# Lecture Notes: Reading a Minibinder Interface on a Bacterial Metal-Dependent Hydrolase

The target is a metal-dependent hydrolase from Bacteria, and the binder is a 68-residue minibinder.

Target sequence: MARPRFHALLTIPVAWHLRHRWGYPGALALAMMGIFIDGDHLVDWAWMRFTGQRDRFLAPLHAWELLGLSAGLAWWLRRRPATTPIAHELPRMVAGLTFGWWLHLTQDMVFNRPDHAGAYSLTYRIWHGFDRDRTGWGNHKTFHQWGHSPWWTWL

Starting binder sequence: SEAELMATYFKLVIELTYTDPANDDAKYDYDNEGKTPEGLAEIAALQARIAELEAKVGKLFIELHAIP

Computed backbone of the complex, before any changes:
């Protein structure tokens, strides 16, 4: 799996060069989501550690559906009156966050190379009980080691 | 140009990402092959290449964020 440090190296320059698109708060939201979405693997680590199951891929924030909802929220917020500083900045922050989310999932497709894009569909994974072999990860060994190592060794 | 600098930077980061043995652990079995002399030697060689790439990436990272 691509480590968060590589997401940072790819994402920070993008956030910097887009800092005027959504302002500095939007650029920060872009960078934070683009790098730290991988914090959801603590759920996978805990599952493997306490149940012993090594054949699951939970990763609840790695979800095209949630990205789509975030984009919809950004679109809806942009159409609200900007009568306060928060009302002005929040749509920009959610838009930046959404772009960072998309950027992260796209980087994951490139570097982790699941068998298909459905590997990052949350509803698809729920339907298959989060079974990694059924959801595009049958040829990947990374998951069998997570429960044996402290979680920080994968940073 | 800025575009050329950015393209060079991303090319190096992509190479760095694919060079990391942790990113392609289907090739490297850390429980078994990573503990053999051959496995340790291959990991050490990749880590040496990673260090070289990180130096280049770090220099370009600074240059990219100096552009107004």

Everything below, structures and outcomes alike, was computed by a structure prediction model, and none of it has been tested at the bench.

## 1. L to R at position 64

L to R at position 64: binding was predicted to deteriorate badly versus the baseline, which at this point was the starting design. L64 sat in the binder's second helix, with its side chain against the target's P13. For the R64 mutant the model settled on no reliable placement, so no new contacts could be read. A likely reason is that a long, charged side chain was a poor replacement for a greasy one beside a proline. The baseline stayed as it was.

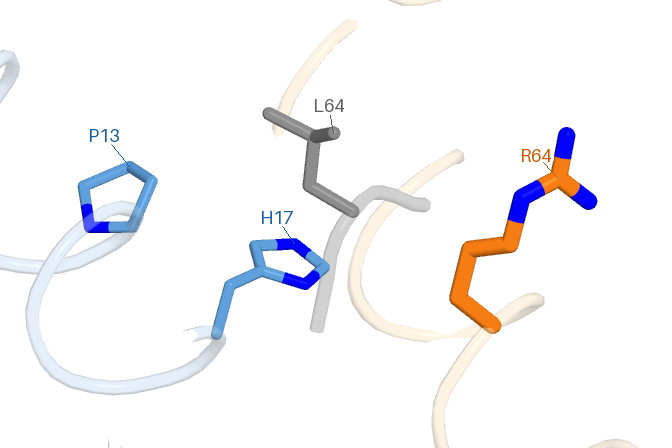
Close-up of L to R at position 64, with the mutant laid onto the earlier design's pose: old side chain gray, new one orange, target residues P13 and H17 blue. The close-ups each come from a single predicted structure, whose polar contacts are dashed; the text follows the consensus of the predictions, so the two can differ.

## 2. I to Y at position 14

The predicted binding call for I to Y at position 14 was no change. I14, in the binder's first helix, rested on the target's F111. In the mutant, Y14 kept that contact, also reached V110, and formed an H-bond to R113 of the target. The binder's D20 gained a salt bridge with the target's R5 as well. These additions looked favorable on paper, yet the contacts don't explain why they brought no predicted benefit. The change was not carried forward.

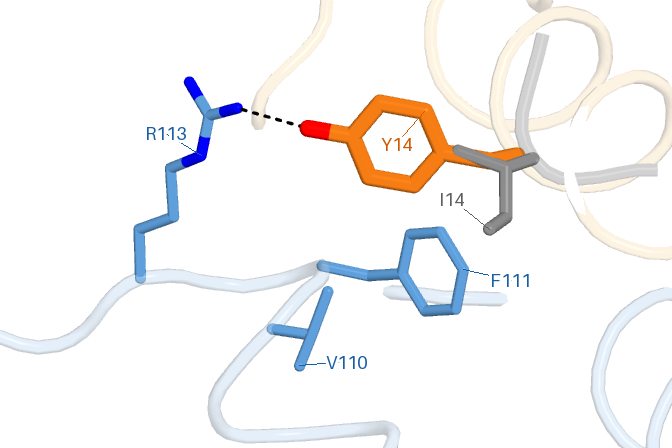
Close-up of I to Y at position 14, with target residues V110, F111 and R113.

## 3. L to E at position 64

L to E at position 64, when compared with the baseline, produced much looser predicted binding. The starting point was again L64 against the target's P13, and again the model could not place the mutant with confidence. R and E carry opposite charges, and both failed here by a wide margin. That suggests the trouble was charge itself at a nonpolar contact, rather than its sign. The baseline was unchanged.

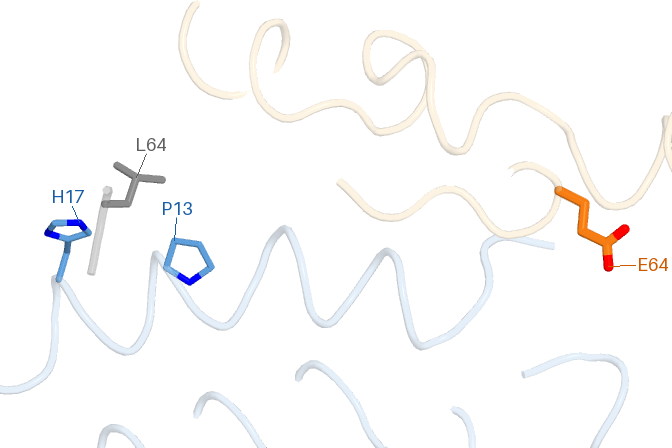
Close-up of L to E at position 64, with the mutant laid onto the earlier design's pose and target residues P13 and H17.

## 4. F to L at position 10 and Y to F at position 18

Quick pass on F to L at position 10 with Y to F at position 18: the pair seemed binding-neutral in the prediction. Both residues lay in helix 1. F10 had rested on the target's L10, and L10 of the binder kept only a faint contact there. Y18 had touched the target's F111 and R113, and its side chain had made an H-bond to the backbone of V110. F18 kept the two side-chain contacts but, having no hydroxyl, lost the H-bond. The pair together cost nothing measurable in the model, although opposing effects could have cancelled. The baseline stayed in place.

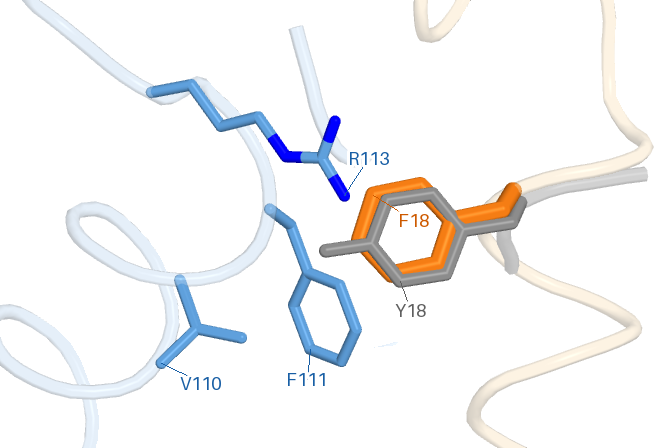
Close-up of Y to F at position 18, with target residues V110, F111 and R113.

## 5. V to F at position 57

Consequence of V to F at position 57: severely weakened binding, as predicted. V57, in helix 2, touched the target's L9. The F57 mutant gave no dependable pose. Since F is also hydrophobic, loss of greasy character cannot be the explanation. The extra size of the ring is the likelier problem, as if there were little spare room at this spot. The baseline was kept.

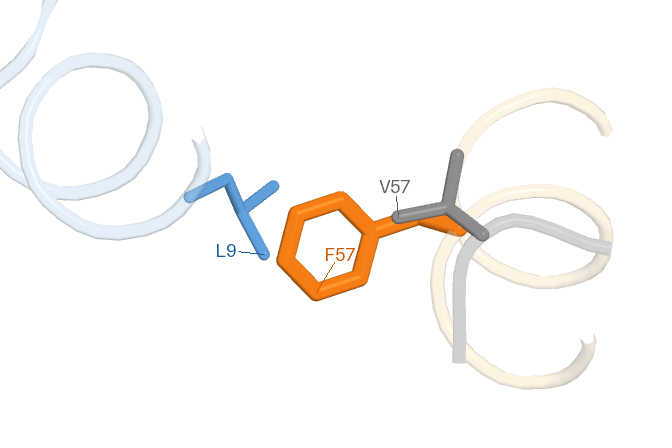
Close-up of V to F at position 57, with the mutant laid onto the earlier design's pose and target residue L9.

## 6. L to E at position 16

L to E at position 16: predicted binding fell far below the baseline. L16, in helix 1, lay against the target's F6. With E16 in its place, the model lost any trustworthy arrangement of the complex. An acidic side chain probably could not replace the nonpolar contact with an aromatic ring. The baseline did not move.

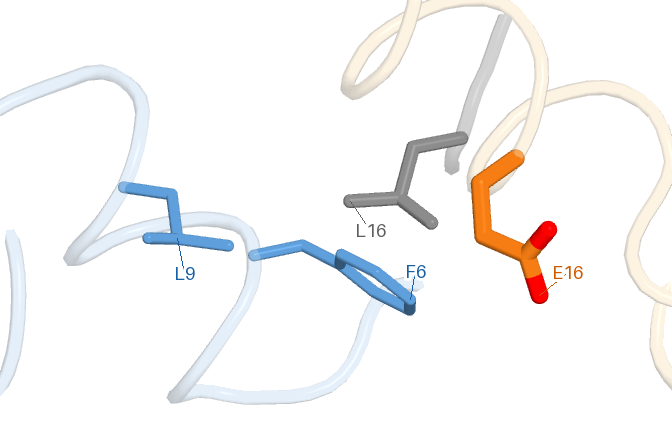
Close-up of L to E at position 16, with target residues F6 and L9.

## 7. L to R at position 16

The predicted binding call for L to R at position 16 was a large loss. The same contact was at stake, L16 of the binder on F6 of the target, and R16 also left the model without a confident answer. As at position 64, both charges were tried and both did badly, which again points to a place that disfavors charge of either sign. The baseline remained the starting design.

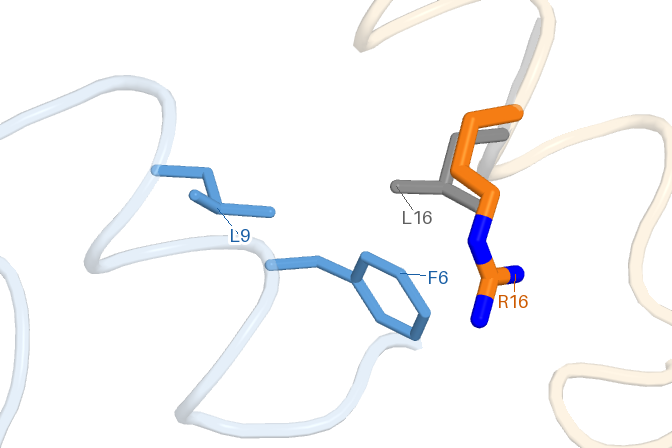
Close-up of L to R at position 16, with target residues F6 and L9.

## 8. L to P at position 16

L to P at position 16, when compared with the baseline, produced far looser predicted binding. P is nonpolar, so this mutant asked a different question from the two before it. No reliable pose came back, and the contact with the target's F6 could not be recovered. P is a well-known helix breaker, and position 16 lies within helix 1, so a disturbed helix is a reasonable suspect. The change was dropped.

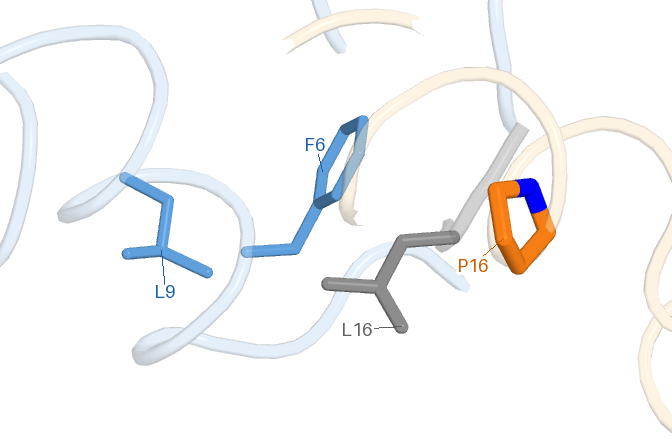
Close-up of L to P at position 16, with target residues F6 and L9.

## 9. V to L at position 13 and L to M at position 64

Quick pass on V to L at position 13 with L to M at position 64: the pair seemed to hurt binding, by prediction. In helix 1, L13 touched the target's L9 and L10 just as V13 had. In helix 2, M64 still met P13. The losses appeared elsewhere: D20 of the binder gave up its salt bridge with R3 and its contact with F6, and N23 lost its H-bond to the backbone of A2. F61 picked up the target's L9. One inference is that the slightly different side chains shifted the binder's seating, but the mutant can't say which change mattered. The baseline held.

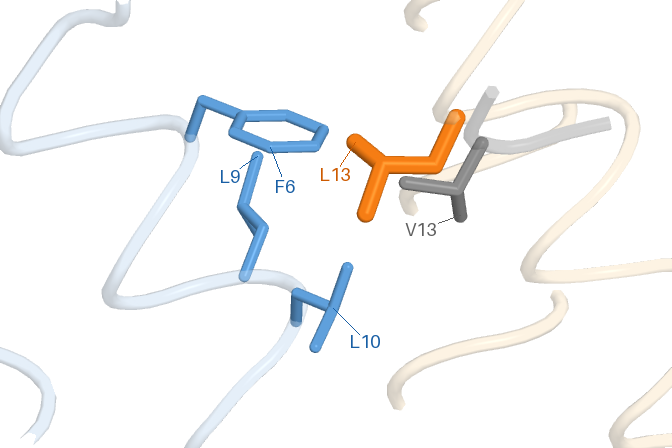
Close-up of V to L at position 13, with target residues F6, L9 and L10.

## 10. L to F at position 16

Consequence of L to F at position 16: weakened binding in the prediction, though less drastically than with E, R or P. F16 kept the contact with the target's F6 and added one with L9. A bigger contact list therefore did not mean a better design. The bulkier ring may have fitted less comfortably than L, but the contacts alone don't show it. The baseline was retained.

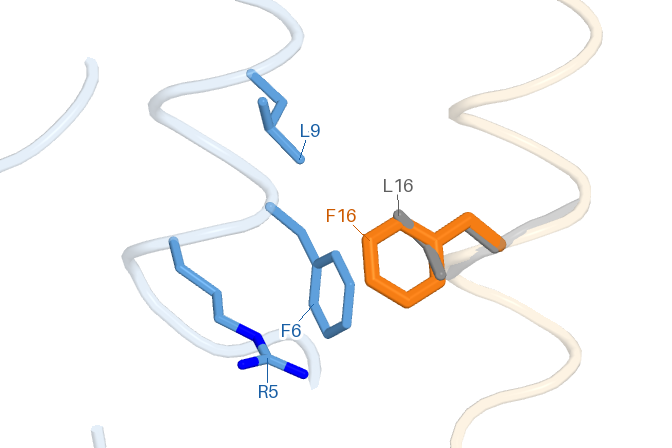
Close-up of L to F at position 16, with target residues R5, F6 and L9.

## 11. Y to R at position 9 and P to K at position 68

Y to R at position 9 with P to K at position 68: predicted binding deteriorated sharply versus the baseline. Y9, in helix 1, had lain on the target's L9 and P13, and its side chain had made an H-bond to the backbone of L9. P68, in the binder's end loop, had only brushed the target's R19. Neither new residue could be placed with confidence. Replacing an aromatic side chain with a charged one at a nonpolar contact is a plausible cause, but the two changes were not separated. Neither was carried forward.

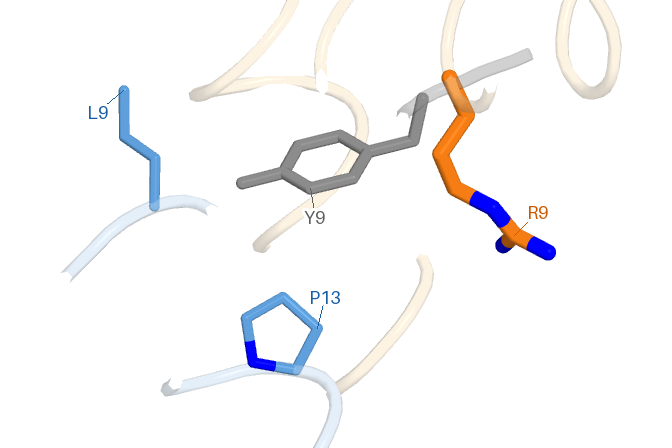
Close-up of Y to R at position 9, with the mutant laid onto the earlier design's pose and target residues L9 and P13.

## 12. F to E at position 61

The predicted binding call for F to E at position 61 was a heavy loss. F61, in helix 2, rested on the target's I12 and P13. The E61 mutant had no dependable pose. Exchanging a large aromatic side chain for an acidic one probably removed a hydrophobic contact and offered these two nonpolar residues nothing in return. The baseline was untouched.

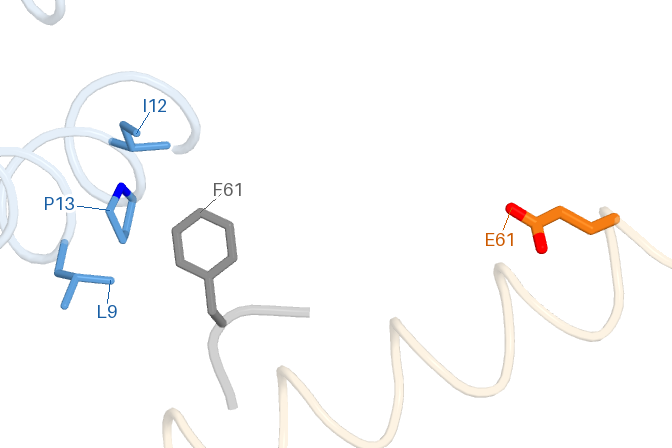
Close-up of F to E at position 61, with the mutant laid onto the earlier design's pose and target residues L9, I12 and P13.

## 13. M to L at position 6 and F to L at position 61

M to L at position 6 with F to L at position 61, when compared with the baseline, produced looser predicted binding. M6, in helix 1, had touched the target's H17, and L6 held no lasting contact. F61 had covered I12 and P13, while L61 only grazed L9. Nearby, L64 lost P13, and H65 lost both I12 and P13. D25 gained H140, which did not make up the difference. The smaller side chain at 61 may have left this patch less well filled, though the change at 6 could share the blame. The baseline stood.

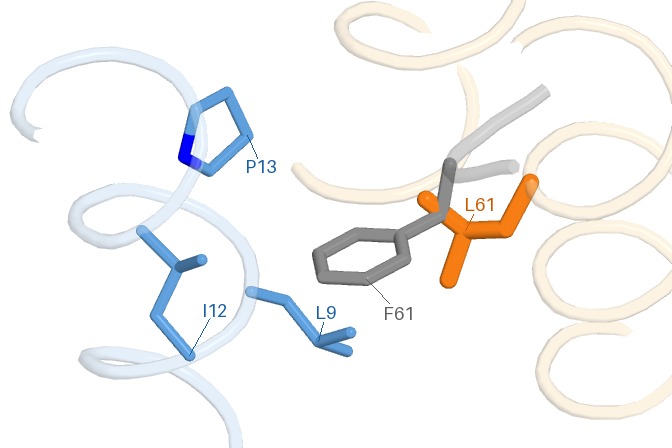
Close-up of F to L at position 61, with target residues L9, I12 and P13.

## 14. Y to M at position 9 and L to F at position 16

Quick pass on Y to M at position 9 with L to F at position 16: the pair seemed to hurt binding greatly, according to the model. No confident arrangement emerged for either residue. L to F at position 16 had already been tried alone against this same baseline, with a milder predicted loss. The additional damage therefore probably involved Y9, whose aromatic ring and H-bonding hydroxyl M lacks. Both changes were set aside.

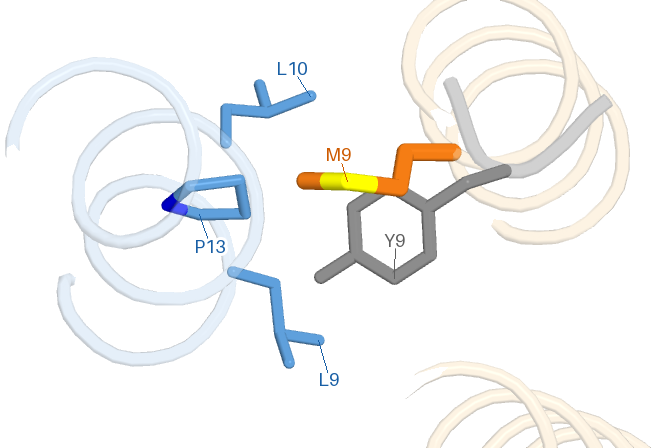
Close-up of Y to M at position 9, with the mutant laid onto the earlier design's pose and target residues L9, L10 and P13.

## 15. H to D at position 65

Consequence of H to D at position 65: greatly weakened binding, again as a prediction. H65, in helix 2, touched three target residues: I12, P13 and W16. The model found no reliable pose for D65. The shorter, acidic side chain lacks the aromatic ring of H, so it was probably a poor partner for that nonpolar group. The baseline was still the starting design.

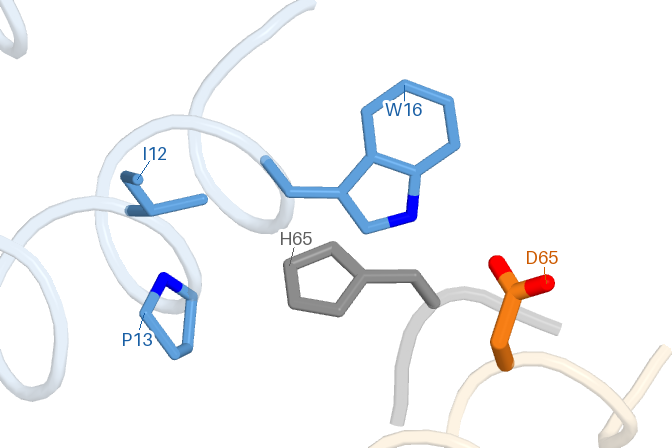
Close-up of H to D at position 65, with target residues I12, P13 and W16.

## 16. T to I at position 17

T to I at position 17: binding was predicted to improve over the baseline. T17, in helix 1, touched the target's F6 and F111. I17 kept both and added L10. Elsewhere, D20 exchanged its salt bridge with R3 for one with R5, and L64 lost its contact with P13. The likely gain came from a larger, fully nonpolar side chain among three nonpolar target residues. This mutant became the new baseline, so I17 was carried forward.

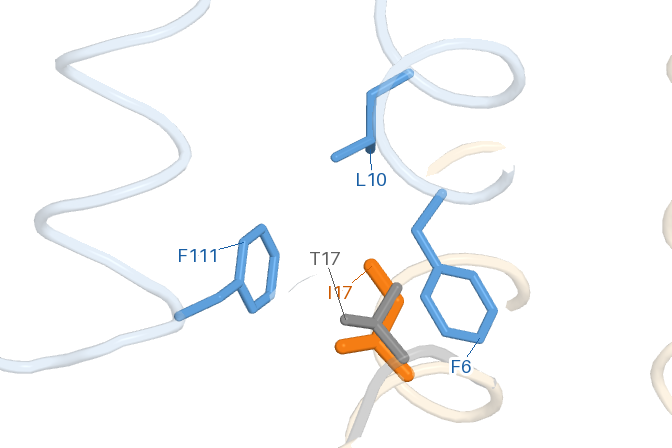
Close-up of T to I at position 17, with target residues F6, L10 and F111.

## 17. A to K at position 55

The predicted binding call for A to K at position 55 was no change. Neither A55 nor K55, in helix 2, had a steady contact with the target, which fits the neutral result. I14 of the binder did lose its contact with the target's F111, without a visible penalty. The baseline remained the I17 design.

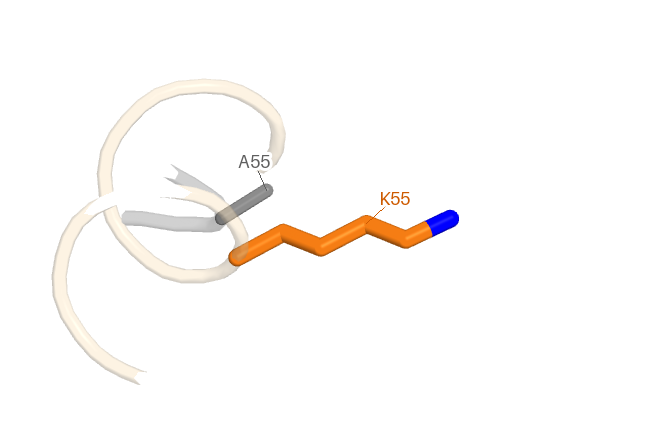
Close-up of A to K at position 55, where no target residue is close enough to be drawn.

## 18. N to F at position 23

N to F at position 23, when compared with the baseline, produced tighter predicted binding. In the baseline, the backbone of N23, in helix 1, had shared an H-bond with the backbone of the target's M1. F23 had no steady contact at all. Instead, D20 and D24 of the binder each gained a salt bridge with the target's R3. Those opposite charges may account for the improvement, but the contacts don't show how F23 would have brought them about. F23 joined I17 in the new baseline.

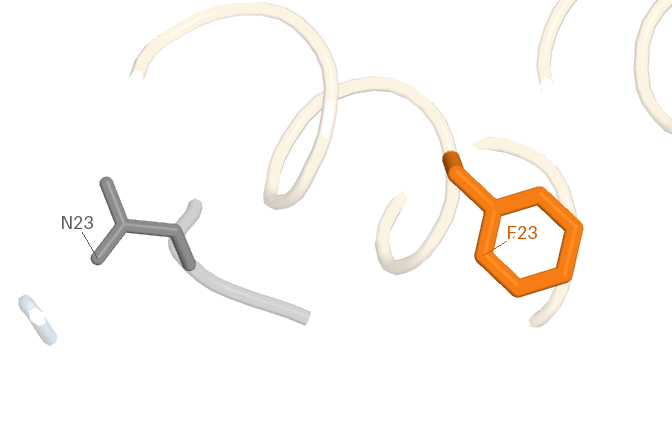
Close-up of N to F at position 23, with the old binder laid onto the new pose and no target residue close enough to be drawn.

## 19. I to T at position 14 and P to Q at position 21

Quick pass on I to T at position 14 with P to Q at position 21: the pair seemed to help binding, in the model's estimate. T14 still touched the target's F111. P21, in helix 1, had made no steady contact, whereas the side chain of Q21 formed an H-bond to the backbone of F111. Y28 of the binder also gained a contact with the target's Q145. The new polar contact from Q21 is a plausible contributor, but the changes were never tested apart. Both entered the baseline.

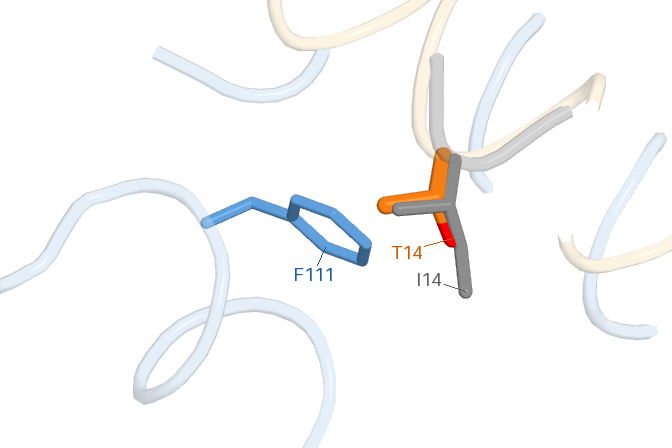
Close-up of I to T at position 14, with target residue F111.

## The final design

The last baseline was the best design overall, with T14, I17, Q21 and F23 in place of the original residues. Its predicted binding was far better than that of the starting design, and its modelled interface was confident.

Final binder sequence: SEAELMATYFKLVTELIYTDQAFDDAKYDYDNEGKTPEGLAEIAALQARIAELEAKVGKLFIELHAIP

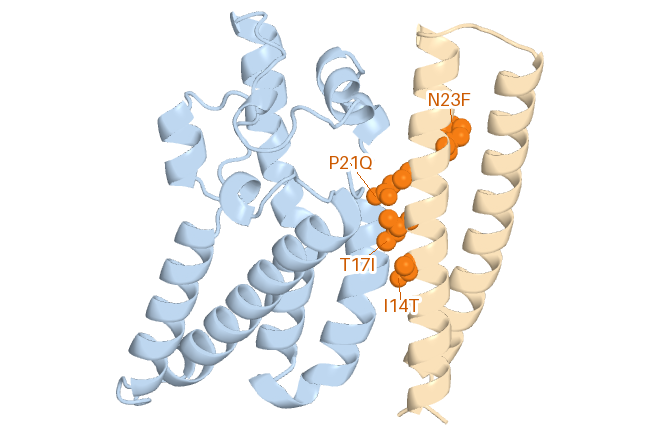
The whole final complex, with the target pale blue, the binder pale orange, and the side chains that differ from the start shown as orange spheres.

## What this target wants from a binder

The predictions favored a nonpolar core flanked by acidic side chains. In helix 1, L16 was the best of five residues tried against the target's F6: charge and P were very costly, and F was a smaller loss. I17 was preferred over T among F6, L10 and F111. Y9 appears valuable for its ring and its H-bond to the backbone of L9, though both of its replacements were tested alongside another change.

In helix 2, position 57 favored the compact V over F, and position 64 favored an uncharged, nonpolar side chain near P13. F61 and H65 suited the patch formed by I12 and P13, with W16 also within reach of H65. Acidic replacements failed at both positions, while the evidence against L at 61 is shared with the change at 6.

Other positions were more forgiving. Position 14 accepted Y without penalty, and T as part of an improved pair. The joint changes at 10 and 18 were neutral, as was K at 55. F23 helped for reasons the contacts leave open, and Q21 looks useful but was not isolated.

Around this core, the final model paired D20 with R3 and R5, D24 with R3, E54 with R5, and D29 with K141. None of these acids was itself changed, so their value is inferred from charge. The predictions therefore favor keeping acids beside the target's basic residues, while avoiding charge at 16, 61, 64 and 65, a helix breaker at 16, and extra bulk at 16 and 57.